User: The target is the cupin fold metalloprotein WbuC, a bacterial cupin domain-containing protein.

Target sequence: MLRIDNQIVEKLYLEAKHSPRKRSHYLLHKSHQDKVQRLLIGFVRGSFVEPHCHELPHQWESFFILEGNLKLTILDENNNIKSTEIIGLGTSIFAVEIQPNEIHSLECLSERALLLEIKEGPFDPSFAKKLI

Starting minibinder: MVKTYRELREELLKLSPEIVEIIDKMRKSPDANPNKAEKLFTKLIEKYKDNPEIVKVLRELLLFYD

Here is the predicted structure of the unmutated complex.
Amino acid sequence: MLRIDNQIVEKLYLEAKHSPRKRSHYLLHKSHQDKVQRLLIGFVRGSFVEPHCHELPHQWESFFILEGNLKLTILDENNNIKSTEIIGLGTSIFAVEIQPNEIHSLECLSERALLLEIKEGPFDPSFAKKLI
Amino acid sequence: MVKTYRELREELLKLSPEIVEIIDKMRKSPDANPNKAEKLFTKLIEKYKDNPEIVKVLRELLLFYD
Repeated sequence: MLRIDNQIVEKLYLEAKHSPRKRSHYLLHKSHQDKVQRLLIGFVRGSFVEPHCHELPHQWESFFILEGNLKLTILDENNNIKSTEIIGLGTSIFAVEIQPNEIHSLECLSERALLLEIKEGPFDPSFAKKLI
Repeated sequence: MVKTYRELREELLKLSPEIVEIIDKMRKSPDANPNKAEKLFTKLIEKYKDNPEIVKVLRELLLFYD
């Protein structure tokens, strides 16, 4: 049994502070080929995940906010904002599931935020799109 | 404009096949992860900092390792 405890989480936040992207990943799955991929992402304030989507019809992503707050933005194909929501602690939204073609971005608004991401594997960046 | 990983890789292949080989090896490695990708791309960007075209494509490709 693996316990995800404060020692793991504090190390993740420390790594996030030293990351150029201001976030760090802790993988719970053993291989990129695993069918069910689970990971923790530790964010520090100002981390920004640029607008992107996944092009394959099975590439959903579930986000569960375990600590802090993130700004979730949904965009259309013309880079127009469809919605903006603050999710996580102190909000009514503790989890979201992003559909395969939904263009989204995330920004860490709190000092720190912890996200559990669940998605279908395998991990292959060849099937993602980024807006520029 | 929306760019795919494959389009960016094709651009980088024209600029430096050596860099593409390094990235492909990391991508196919069983222990690759977003943190290791960030470290590799940061190292490559510093090494090729005098070539703005290469640096631009590297920064764009890194966005896919998250």

Advisor: All structures and binding effects here are computed estimates that experiments would have to confirm.

User: The binder's Y5 rests on target P125 and S126, while its D66 forms a salt bridge with target R23 and a hydrogen bond with H25. Would you expect Y5R with D66V to help engagement?

Advisor: No, it should hinder engagement severely. The variant cannot be placed reliably on the target. Losing the aromatic ring, the acidic group or both could be responsible.

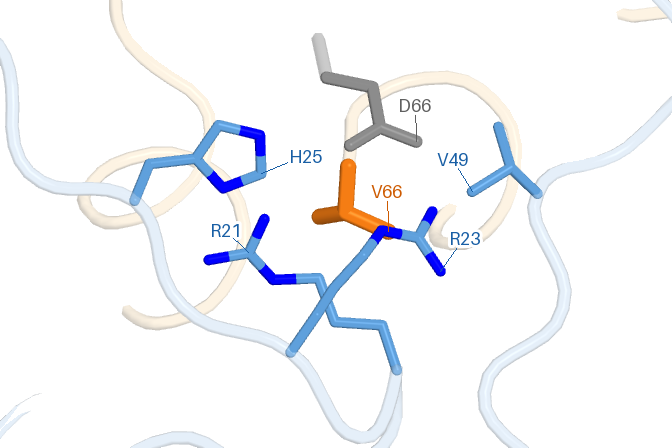
D66V near target R21, R23 and H25, with the old side chain gray, the new one orange and target residues blue. The close-ups each come from a single predicted structure, whose polar contacts are dashed; only those that persist from model to model count as bonds in the text.

User: Binder T4 lies against target K129. Is T4I predicted to outperform the baseline, still the starting design?

Advisor: No, they should perform alike. I4 only grazes target K129 and K130, and binder R6 loses its bonds to target E55 and S126, suggesting these contacts contribute little.

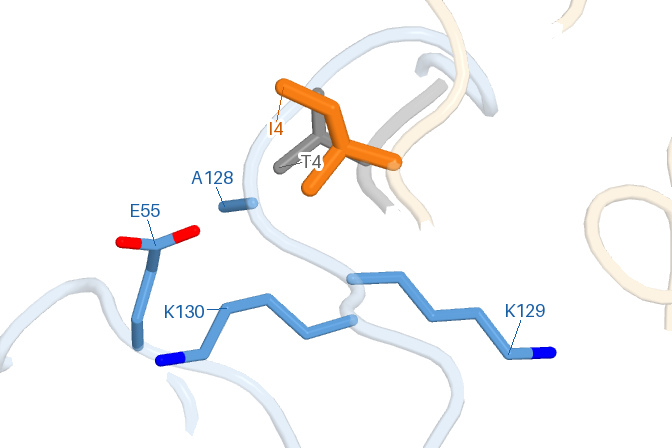
T4I with target E55, K129 and K130.

User: T4H with D66W replaces that threonine and the aspartate bonded to target R23 and H25. Is this variant expected to bind worse than the baseline?

Advisor: Yes, it is predicted to be worse. Its position on the target is uncertain. Since position 4 tolerates isoleucine, trading the small acid for bulky tryptophan is the likelier cause, though neither edit is isolated.

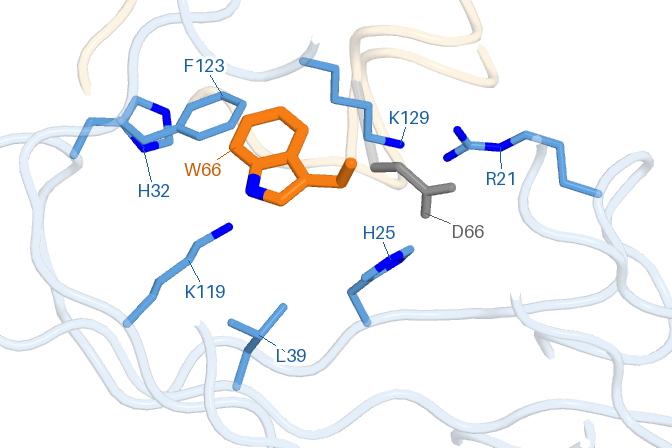
D66W among target R21, H25, H32 and F123.

User: Binder L63 touches target E50 and K130, and binder F64 lies along target A128 to K130. What is the predicted net effect of L63E with F64V?

Advisor: No net effect on modelled binding. E63 pairs with target R23 and bonds to the E50 backbone, while V64 meets target K129 and L131. Contacts with target R21 also rearrange, so gains may offset losses.

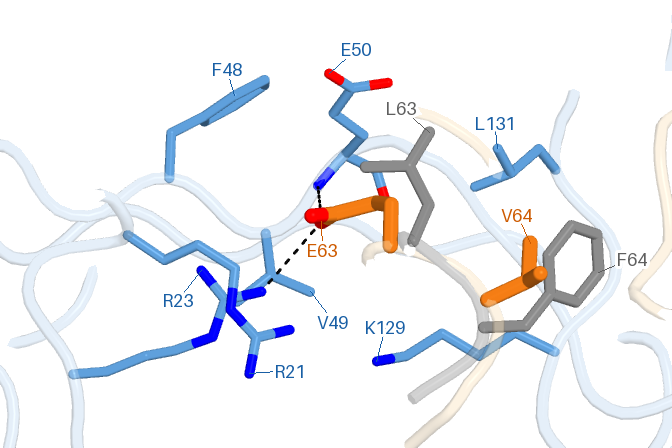
L63E and F64V with target R23, E50, K129 and L131.

User: In a binder loop, A32 brushes target H32. Would you expect A32Q to help?

Advisor: No, predicted engagement seems unaffected. Glutamine lies more fully against the histidine, but binder P34 loses its backbone hydrogen bond to target R21, perhaps cancelling any benefit.

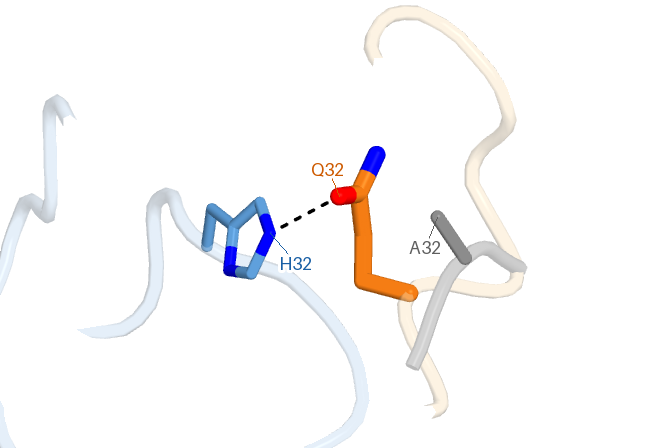
A32Q beside target H32.

User: Binder R6 forms a salt bridge with target E55 and bonds to the S126 backbone. Does the charge reversal R6E outperform the baseline?

Advisor: No, their computed binding is alike. E6 hydrogen-bonds to target S126, and binder D66 gains a salt bridge with target K129. The E55 pairing appears dispensable.

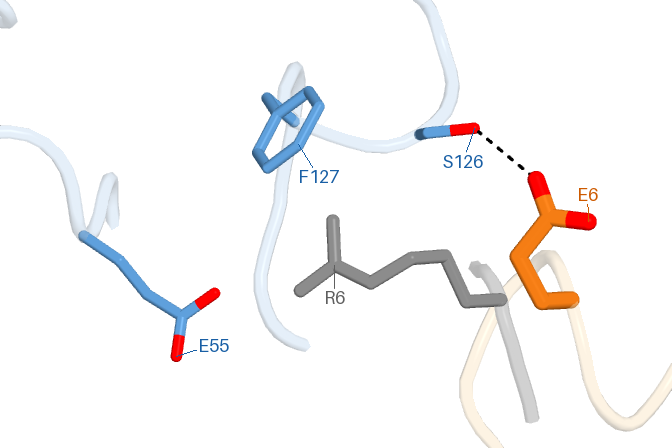
R6E near target E55, S126 and F127.

User: Binder M1 and K3 make backbone hydrogen bonds with target I132 and K130, respectively. Is M1V with K3M worse at binding?

Advisor: No, it is predicted to be equivalent. Neither new residue stays in contact, which suggests the binder's N-terminal tip is not an important anchor.

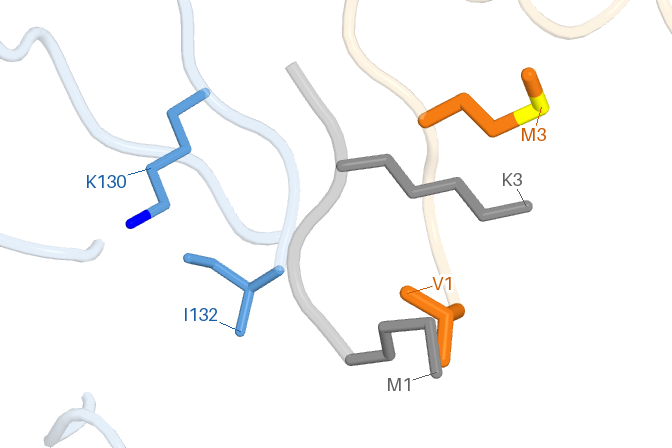
M1V and K3M with target K130 and I132.

User: Binder V2 sits against target K129 and L131, and binder R6 reaches target E55 and S126. What is the net effect of V2E with R6T?

Advisor: No net change is predicted. E2 lies against target L131 and I132, while the shorter T6 makes no lasting contact. Again the arginine looks replaceable.

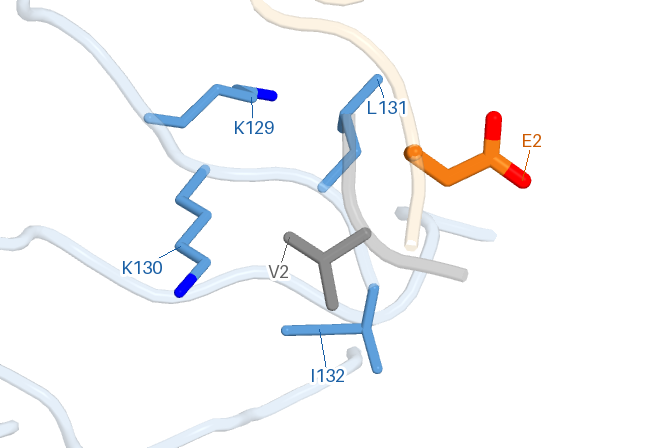
V2E beside target K129 to I132.

User: Binder E38 contacts target S19 and P20 and forms a salt bridge with R21. Would you expect E38G to help, combined with Y5R at the ring that meets target P125 and S126?

Advisor: No, it should greatly hinder engagement. No dependable bound arrangement emerges. Both variants containing Y5R fare badly, casting suspicion on it, but glycine also removes a charge pair and may loosen the binder's third helix.

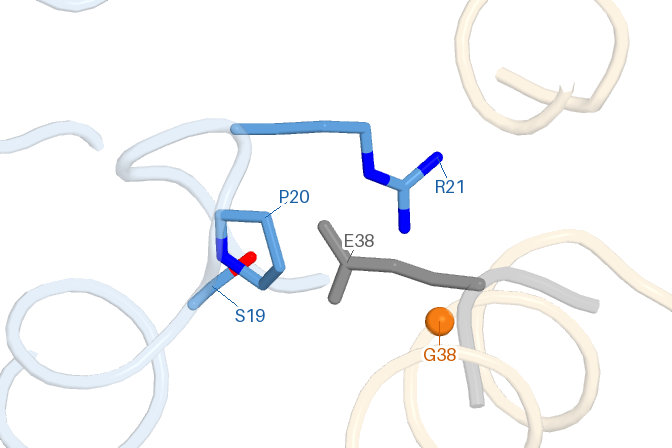
E38G near target S19, P20 and R21.

User: Binder P34 touches target H25, and its backbone bonds to R21. Does P34L outperform the baseline when joined by T4N, at the threonine against target K129?

Advisor: Yes, it is predicted to outperform, and both edits enter the baseline. L34 spreads across target H25, L27 and F123, while N4 has no stable contact. Binder P30, A32 and N33 gain hydrogen bonds to the target's K30 to H32 loop, although binder N35 loses those to target S24 and H25. Leucine plausibly covers this nonpolar and aromatic patch better, but the paired edits leave the credit open.

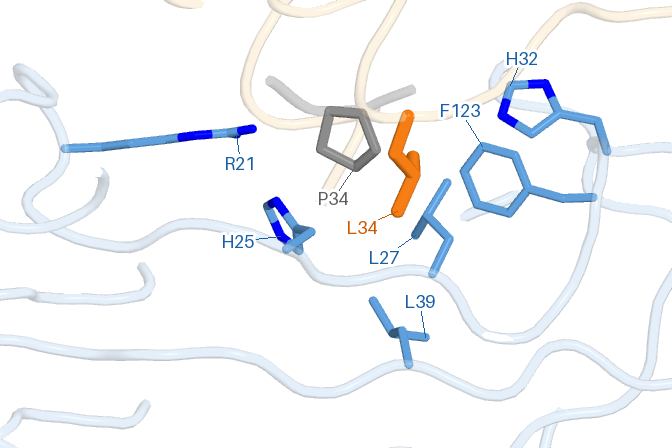
P34L among target H25, L27 and F123.

User: Binder V2 now touches target K130, and the backbone of binder P30 bonds to target S31. Is V2W with P30Y worse than this baseline?

Advisor: Yes, modelled binding is worse. W2 rests on target L131 and I132, but Y30 only skims target K30 to H32, and binder A32 and N33 lose their hydrogen bonds there. Disturbing that loop pairing may explain the loss.

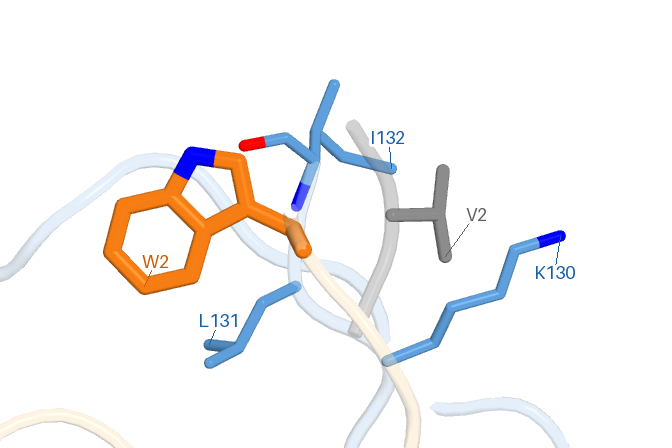
V2W beside target K130, L131 and I132.

User: Binder L34 covers target H25, L27 and F123. What is the net effect of reverting it with L34P?

Advisor: A large net loss in predicted binding. Proline touches target H25 and L27 and regains the R21 bond, but misses F123, and binder P30 and A32 lose their backbone bonds to the target. With N4 unchanged, this isolates the value of leucine, which probably both fills the patch and helps seat the neighboring loop.

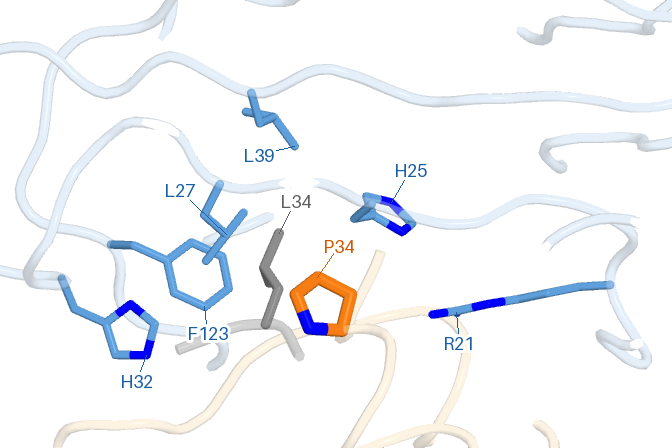
L34P with target R21, H25, L27 and F123.

User: Binder A32 bonds backbone to backbone with target H32. Would you expect A32I to help?

Advisor: No, it should hinder engagement greatly. The variant has no trustworthy placement. Glutamine is tolerated in the starting design, so size alone may not be the problem; isoleucine's branching next to the backbone may disfavor the loop's present shape.

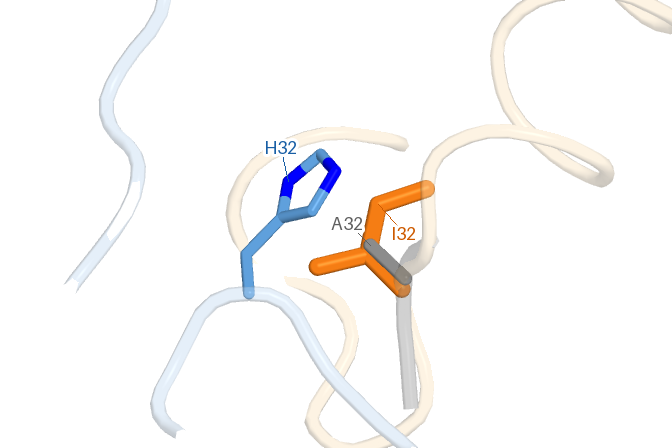
A32I beside target H32.

User: Binder N33 leans on target L27 and hydrogen-bonds to the K30 backbone. Does N33S outperform the baseline?

Advisor: No, it is expected to underperform. S33 keeps neither contact, binder A32 loses its bond to target H32, and binder L34 and N35 come off target L27. Serine is probably too short to hold this segment in place.

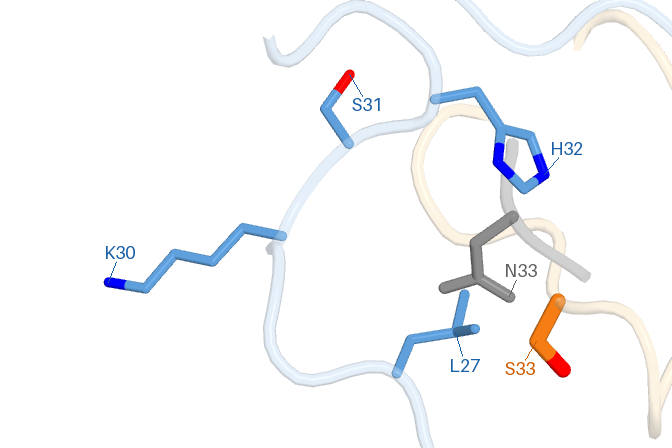
N33S near target L27, K30 and H32.

User: V2Q with L34A changes the binder's valine on target K130 and its leucine on target H25, L27 and F123. Is this variant worse at binding?

Advisor: Yes, it is predicted to be far worse. Its bound position is unresolved. Alanine likely leaves the leucine's patch uncovered, consistent with the proline result, though V2Q may contribute.

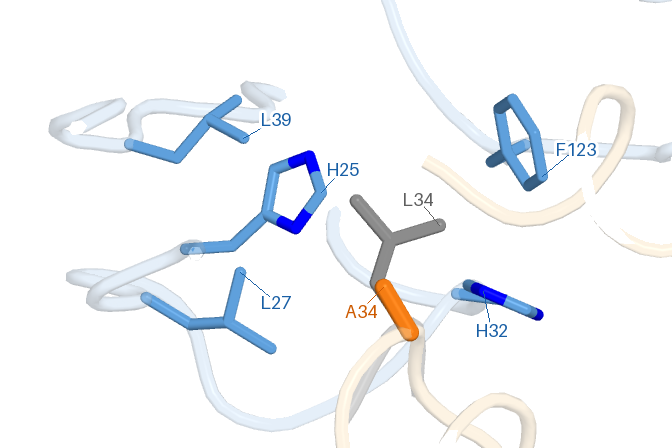
L34A laid onto the earlier design's pose, with target H25, L27 and F123.

User: Binder N33 contacts target L27 and K30, while binder D66 bonds to target R23, H25 and K119. What is the net effect of N33T with D66R?

Advisor: A large computed loss in binding, with no reliable complex to inspect. Arginine could be repelled by target R21 and R23, and threonine may lack asparagine's reach. Either might suffice.

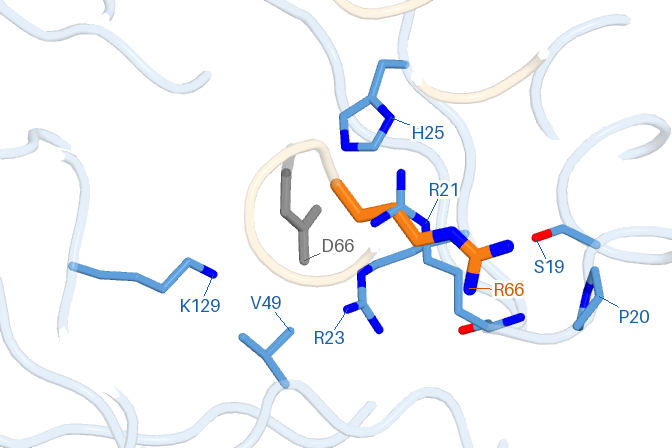
D66R laid onto the earlier design's pose, with target R21, R23 and H25.

User: Binder R27 bonds to target D124 and S126, and binder L63 lies against target E50 and L131. Would you expect R27K with L63K to help?

Advisor: Yes, it should help, and both edits are carried forward. K27 keeps the arginine's bonds and also touches target P125. K63 preserves leucine's contacts and adds a salt bridge with target E50. Lysine's hydrocarbon stem and charged tip may suit both sites, though their contributions cannot be separated.

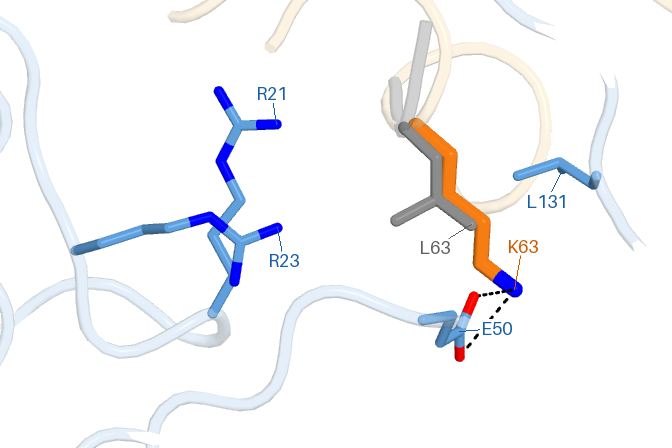
L63K with target R21, R23, E50 and L131.

User: Binder A32 pairs with the target H32 backbone, and binder D66 now bonds to target R23, K129 and H25. Does A32K with D66V outperform the new baseline?

Advisor: No, it is predicted to underperform badly. No convincing placement is found. Valine cannot pair with the target's basic residues, and lysine may upset the binder loop, so both edits are suspects.

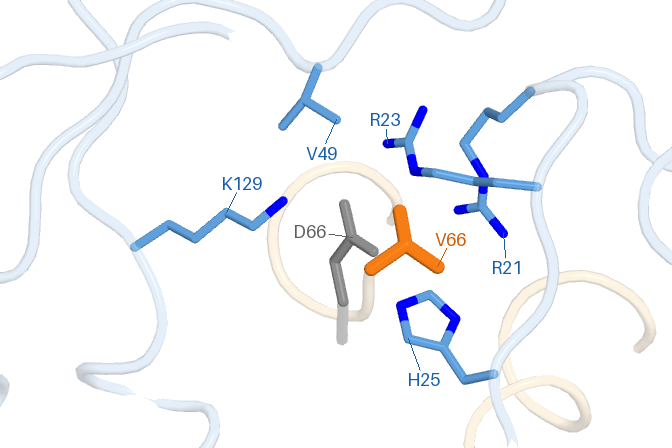
D66V among target R21, R23, H25 and K129.

User: L8, in the binder's first helix, has no persistent target contact. Is L8A worse at binding than the baseline?

Advisor: No, it is predicted to be better, and it becomes the baseline. A8 also stays off the target, but binder K3 gains a backbone bond with target L131, and binder R6 bonds to target E55 and S126. Binder V2 and L34 lose some contacts. The helix may settle differently, but the contacts do not clearly explain the gain.

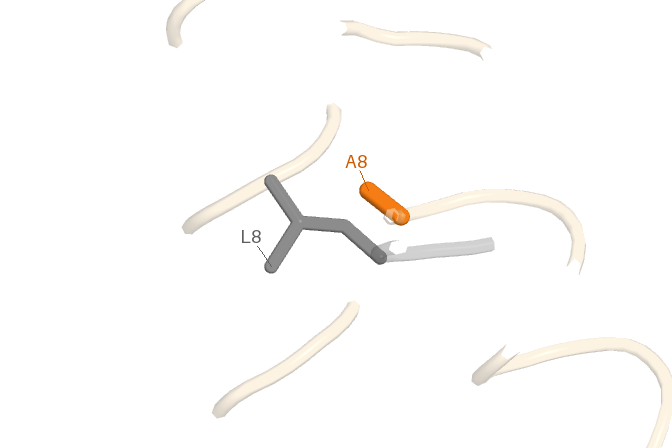
L8A, with no target residue close enough to be drawn.

User: Which design is best overall, and what does this target want from a binder?

Advisor: The best carries T4N, L8A, R27K, P34L and L63K. It is predicted to bind far better than the start, with a confidently modelled interface.

Final sequence: MVKNYREAREELLKLSPEIVEIIDKMKKSPDANLNKAEKLFTKLIEKYKDNPEIVKVLRELLKFYD

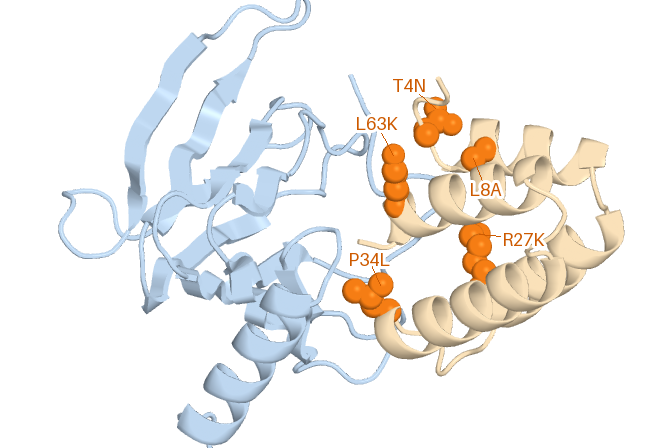
The final complex, with the target pale blue, the binder pale orange and side chains that differ from the start as orange spheres.

The predictions most clearly favor leucine at binder position 34, covering the target strand residues H25 and L27. Beside it, they favor binder P30, A32 and N33, which hydrogen-bond along the target's K30 to H32 loop. Proline at 34, isoleucine at 32 and serine at 33 each weaken predicted binding on their own.

Paired edits give less certain support to the other anchors: the binder's aromatic Y5 on target P125 and S126, its K27 by target D124, its K63 by target E50, and its acidic D66 by target R21 and R23. Every variant replacing Y5 or D66 fares worse, so both are best kept. The binder's first four positions and R6 look more forgiving. Overall, the predictions favor a hydrophobic anchor beside an undisturbed hydrogen-bonding loop, supported by complementary charges.